Nanobody edits against a RelE/ParE family toxin

The starting design was a 118-residue nanobody with no dependable modelled position on its target, a type II toxin-antitoxin system RelE/ParE family toxin from Alphaproteobacteria. All structures and outcomes here were predicted by computer, and none was measured.

Target: MRLRYRAQALADIDAIQQYLDERSPSGAHSVVRAIYASIQLIAEHPLSYQRTDDPEIRVHAVRRYRYRIFYSVTGDTVEIVHVRHTARRPWAGEQTGGGTA

Starting nanobody: QVQLQESGGGLVQAGGSLRLSCAASGYTSSIYIMGWYRQAPGKEREFVAAIIIFGGTNYADSVKGRFTISRDNAKNTVYLQMNSLKPEDTAVYYCAAGKRLLGGYDYWGQGTQVTVSS

The two are predicted to dock like this:
């Protein structure tokens, strides 16, 4: 499978790195490594993870950290669309969306 | 700091192949992206290829299908396999490394000359 990154996905990962570097540079490195490890799993098993409400978009939860990777599969190409933190409030009686801050 | 050392340049006939190496030393755990740029005399330095430390590659359109970037995880070394070389590939090739995915590169090598004769 070919692996491509949407511009927003790269910006998401870069923003995550910046945010975490301000708090713990070693922690930032660990999280970014985990995100890339998950992207490798997606590239190896692109159809193994659940779809979102958008049938063209799938989601993979990053192991050990509260991040999700949103991606699409088109032909032989995996496109990484978004990377979002899953730090949502405990349920509030309203809808939850992927990637609420 | 990170130091980058290129090797593998030289003279080759058109249609031939070369493999460039870039060895990184120092605080390499801070590096997330490595890449190759080239500069021909009288021209601006141009992007050739990049690799994200854990996967994902990107290439300039002019080299797609002919050049392959790869990384040796054990040695902190990136390679540029250059096949089907053309005279217009003649340039000094620079290795670069970045601490961020965006915002440019923080470290540069001294460069290695590649000359493609017809």
């Amino acid at each position: 499978m070919r692996l491509r990154y949407r511009a927003q996905a790269l910006a998401d990962i870069d923003a995550i790195q910046q945010y975490l570097d301000e708090r713990s540079p070693s922690g930032a490195h660990s999280v970014v490594r985990a995100i890339y490890a998950s992207i490798q799993l997606i590239a190896e098993h692109p159809l193994s993870y659940q779809r979102t409400d958008d049938p063209e978009i799938r989601v993979h939860a990053v192991r050990r950290y509260r991040y999700r990777i949103f991606y699409s599969v088109t032909g032989d190409t995996v496109e990484i669309v978004h990377v979002r933190h899953t730090a949502r409030r405990p349920w509030a009686g309203e809808q939850t969306g992927g990637g609420t801050a | 700091q990170v130091q980058l050392q290129e090797s593998g340049g030289g003279l080759v006939q058109a249609g031939g192949s070369l493999r460039l190496s870039c060895a990184a030393s120092g605080y390499t755990s801070s590096i997330y992206i490595m890449g190759w740029y080239r500069q021909a005399p009288g021209k601006e330095r141009e992007f050739v290829a990049a690799i994200i430390i854990f996967g994902g590659t990107n290439y300039a359109d002019s080299v797609k299908g002919r050049f392959t970037i790869s990384r040796d995880n054990a040695k902190n070394t990136v390679y540029l396999q250059m096949n089907s070389l053309k005279p217009e590939d003649t340039a000094v090739y620079y290795c670069a490394a970045g601490k961020r995915l965006l915002g440019g590169y923080d470290y540069w090598g001294q460069g290695t000359q590649v000359t493609v004769s017809s």

Numbering runs sequentially along each chain, without an antibody scheme. Each round edited the reference, the best nanobody so far.

Round 1. L101F replaced a CDR3 leucine, which had no established contacts, with an aromatic ring. The variant was predicted to bind less tightly than the reference and was dropped. Its placement stayed uncertain, so no contact explained the loss.

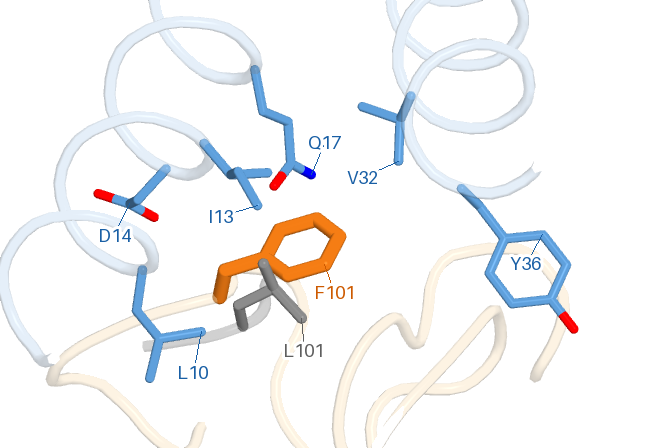
L101F near target L10, I13 and D14, with the old side chain gray, the new one orange and target residues blue. The close-ups each come from a single predicted structure, whose polar contacts are dashed; the text counts only contacts that most of the models share.

Round 2. I53Y put tyrosine in CDR2, where isoleucine had no known partner. Against the reference, the predicted outcome was a wash. The nanobody still had no reliable position, and the edit was set aside.

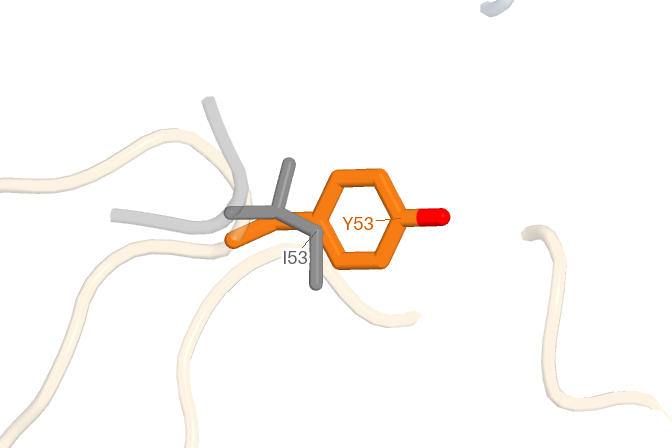
I53Y, with no target residue close enough to draw.

Round 3. Y32F removed the hydroxyl from a CDR1 tyrosine whose contacts were also undefined. The modelled binder held the target about as firmly as before. The interface remained unresolved, and Y32 stayed.

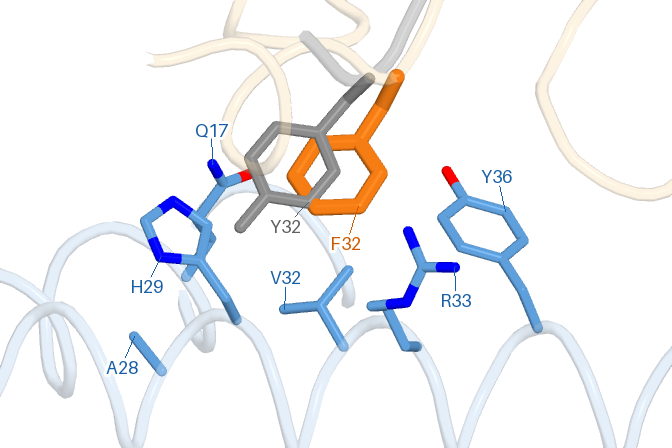
Y32F near target Q17, H29 and V32.

Round 4. I52T made a CDR2 isoleucine, again without assigned partners, smaller and more polar. The complex showed impaired predicted binding, and I52 was retained. With neither design firmly placed, the cause was unclear.

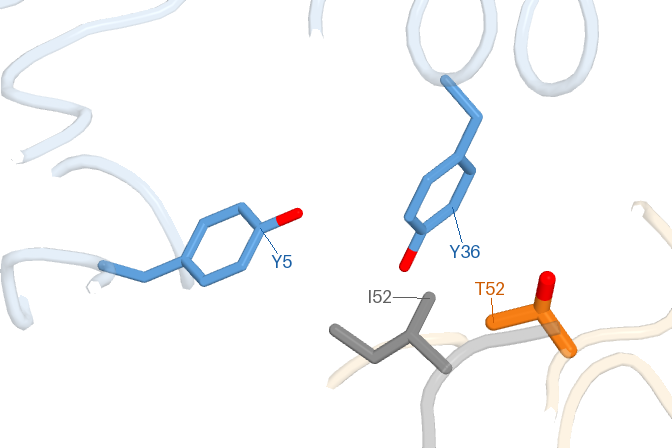
I52T near target Y5 and Y36.

Round 5. Y32R, I53Y and L101F edited all three loops at positions with no settled contacts. This variant was predicted to bind more strongly and became the reference. It took up a defined pose: R32 hydrogen-bonded to target Q17 and lay against Q17 and V32, while Y53 rested on target V32 and Y36. F101 covered target L10, I13 and D14, with a backbone hydrogen bond to D14. Rings plausibly suited this largely hydrophobic helical face. Neither I53Y nor L101F had helped alone, and Y32R was never tested separately, so the credit belonged to the combination.

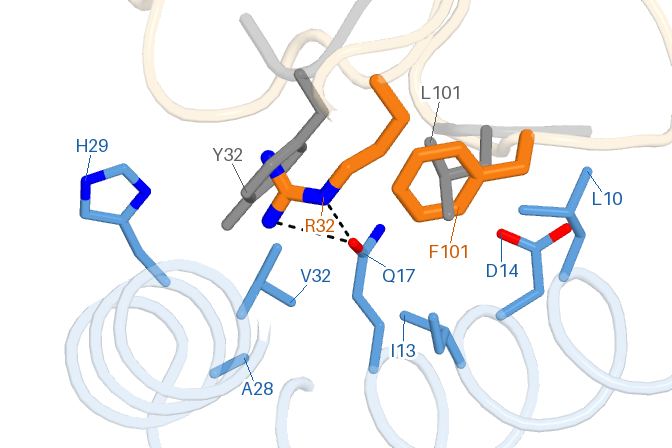
Y32R and L101F near target L10, I13, D14, Q17 and V32.

Round 6. K99N shortened and neutralized a CDR3 residue that had a backbone hydrogen bond to target Q17. Computed binding was stronger than the reference's, and the edit was carried forward. N99 made the same bond, so the contacts did not explain the gain. A compact amide may have suited the loop better.

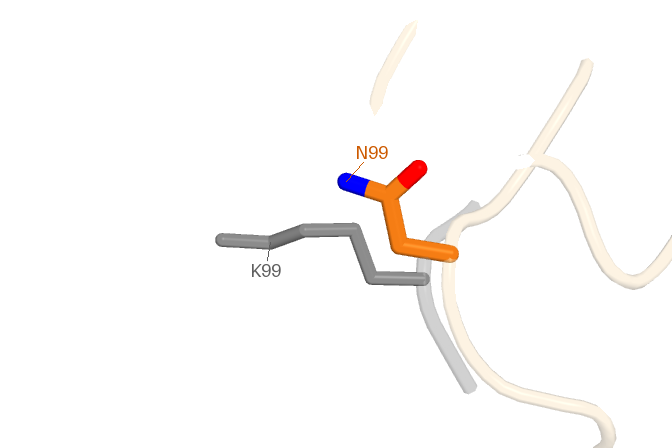
K99N, with no target residue close enough to draw.

Round 7. Y53I restored the original isoleucine, removing the ring that lay on target V32 and Y36. Predicted binding was looser, so Y53 stayed. I53 made no lasting contact, probably for lack of reach. The tyrosine that had made little difference in round 2 thus mattered in this background.

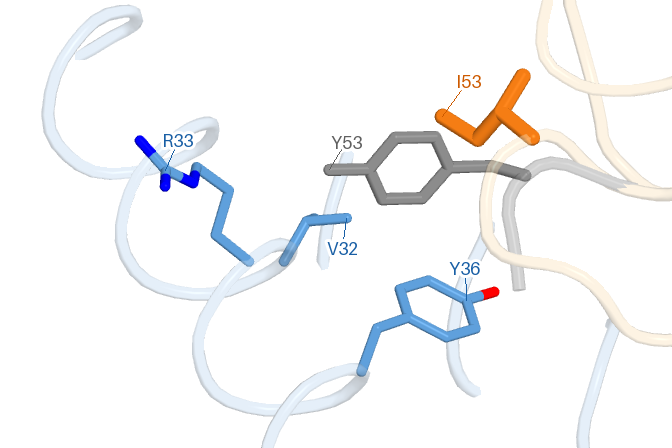
Y53I near target V32, R33 and Y36.

Round 8. F54Y added a hydroxyl to a CDR2 ring nestled among target Y5, I13, V32, I35, Y36 and I39. The predicted outcome was a large loss, and F54 was kept. The variant had no dependable pose. This greasy pocket likely offered neither room nor a hydrogen-bond partner for the hydroxyl.

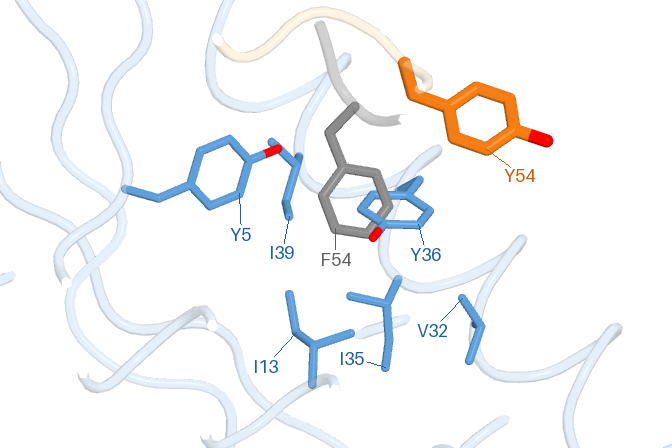
F54Y among target Y5, I13, V32, I35, Y36 and I39.

Round 9. Y53F took the hydroxyl off the ring resting on target V32 and Y36. The modelled binder held the target far less firmly, and the edit was rejected. Its placement became uncertain. A ring alone appeared insufficient, although Y53 had shown no hydrogen bond to the target that would explain why.

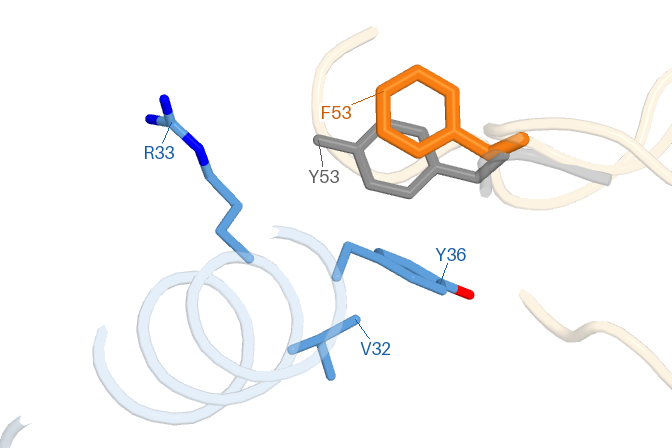
Y53F near target V32, R33 and Y36.

Round 10. N99D swapped amide for carboxylate at the residue with the backbone bond to target Q17. The complex showed severely impaired predicted binding and lost its defined pose, leaving N99 in place. Negative charge may have been unwelcome in a loop facing acidic target D14. Since lysine had also trailed asparagine, the position seemed to prefer neutrality.

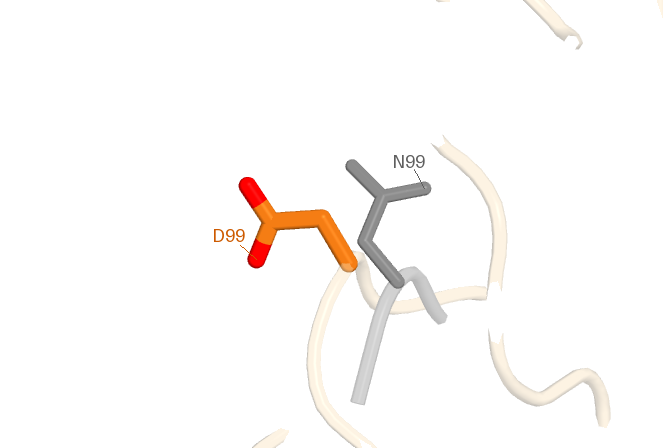
N99D, with no target residue close enough to draw.

Round 11. S29K lengthened a CDR1 residue that only grazed target H29. The variant was expected to bind more strongly and became the reference. K29 lay against H29 and formed a backbone hydrogen bond with it, while binder R32 picked up packing against target Q17 again. The long, flexible side chain may have helped seat CDR1.

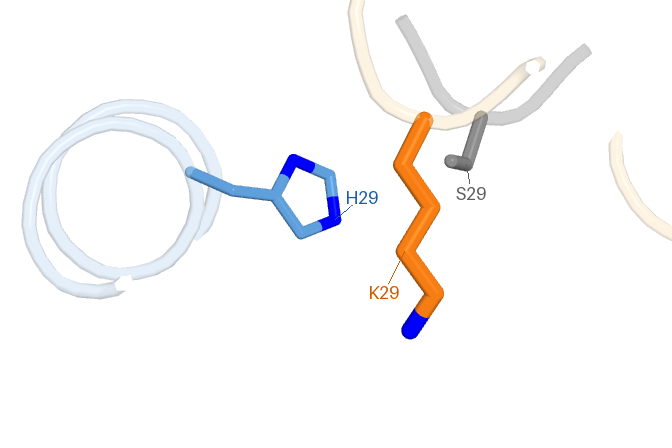
S29K beside target H29.

Round 12. R32L, Y53A and F101Y came together. R32 had bonded to target Q17 and touched V32, Y53 had met target V32 and Y36, and F101 had covered target L10, I13 and D14. Computed binding was far weaker than the reference's, and all three edits were discarded. No reliable pose remained. Losing a hydrogen-bond donor, removing a ring or burying a hydroxyl could each have contributed.

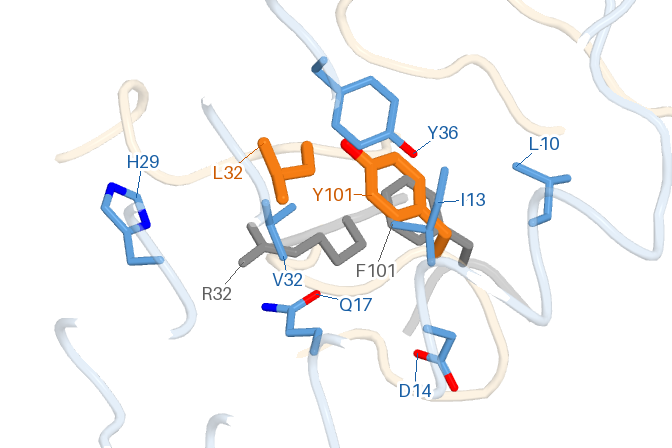
R32L and F101Y near target L10, I13, D14, Q17 and V32.

Round 13. R32Q, G56R and F101E altered the arginine bonded to target Q17, a CDR2 glycine that brushed target Y5, and the ring over target L10, I13 and D14. Predicted binding was much looser, and the reference stood. The nanobody could no longer be placed with confidence. Glutamate may have been repelled by target D14, or arginine crowded at position 56, but no single edit could be blamed.

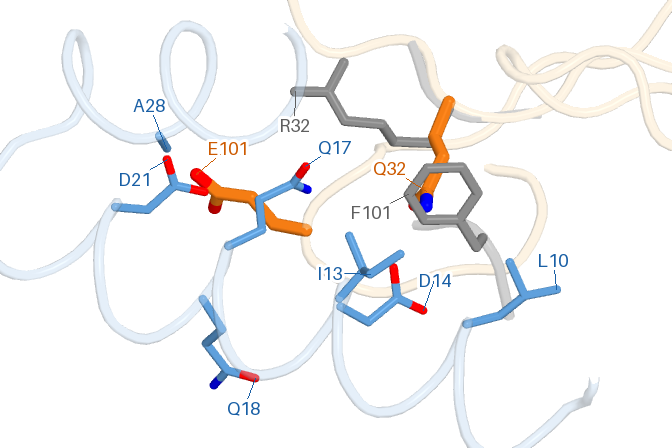
R32Q and F101E overlaid on the reference pose, near target L10, I13, D14 and Q17.

Round 14. G56A added a methyl group to the glycine that skimmed target Y5. The predicted outcome was a large gain, making this the new reference. A56 now sat against Y5, although binder F54 lost touch with target I35. The methyl probably filled a small gap beside the ring and may also have stiffened CDR2.

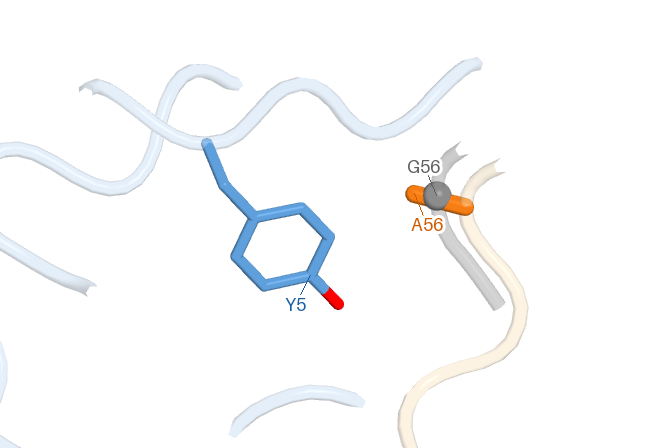
G56A beside target Y5.

Round 15. I52V trimmed one carbon from an isoleucine that leaned on target Y5. The modelled binder held the target much less firmly, so I52 stayed. The pose became unreliable. Threonine had also fared worse here, suggesting that isoleucine's full length was needed to reach Y5 or support the loop.

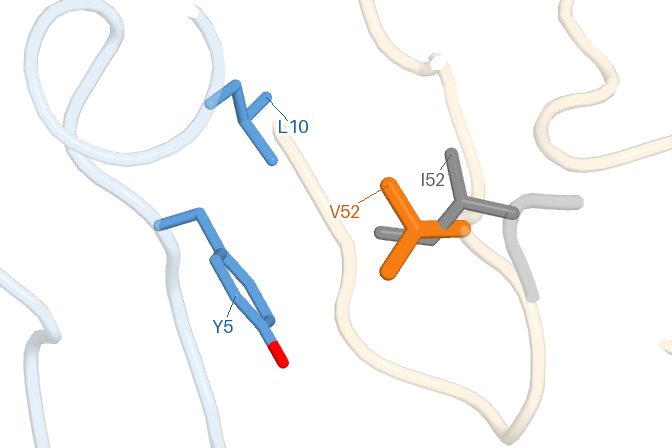
I52V near target Y5 and L10.

Round 16. K29Y put a ring in place of the lysine that lay against target H29 and shared a backbone hydrogen bond with it. The complex showed greatly impaired predicted binding, and K29 was retained. Y29 kept both interactions, so the contacts did not account for the loss. Lysine's charge or flexibility may have mattered.

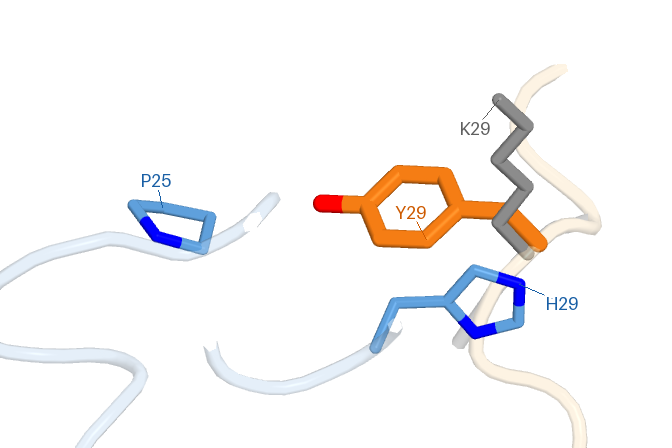
K29Y near target P25 and H29.

The best design came from round 14 and carried S29K, Y32R, I53Y, G56A, K99N and L101F. It had a confidently modelled interface and far better predicted binding than the start.

Final nanobody: QVQLQESGGGLVQAGGSLRLSCAASGYTKSIRIMGWYRQAPGKEREFVAAIIYFGATNYADSVKGRFTISRDNAKNTVYLQMNSLKPEDTAVYYCAAGNRFLGGYDYWGQGTQVTVSS

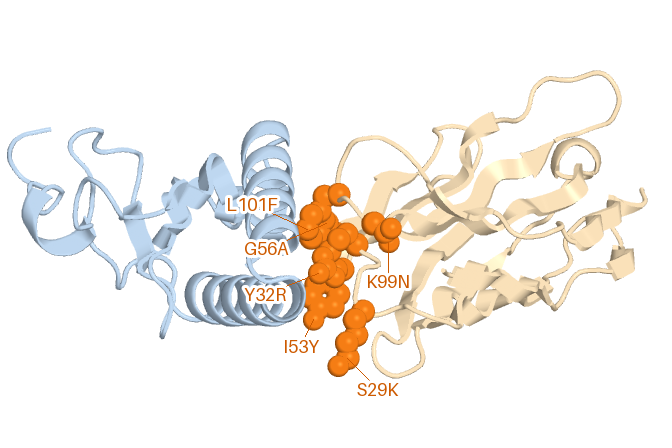
The final complex, with the target pale blue, the binder pale orange and side chains that differ from the start as orange spheres.

The predictions favored a closely fitted hydrophobic core. In CDR2, binder F54 sat among target Y5, L10, I13, V32, Y36 and I39, with full-length I52 and small A56 against target Y5. Position 53 called for tyrosine, which met target H29, V32 and Y36. In CDR3, F101 and the unedited L102 covered the target helix around L10, each with a backbone hydrogen bond to target D14.

Around that core, the predictions favored polar residues: lysine at binder position 29 against target H29, arginine at 32 bonding to target Q17 and H29, and neutral asparagine at 99. Binder R100, never varied, formed a salt bridge with target D21. The changes to avoid were a hydroxyl on F54, isoleucine or phenylalanine at 53, a shorter side chain at 52, charge (especially negative) at 99, and tyrosine at 29.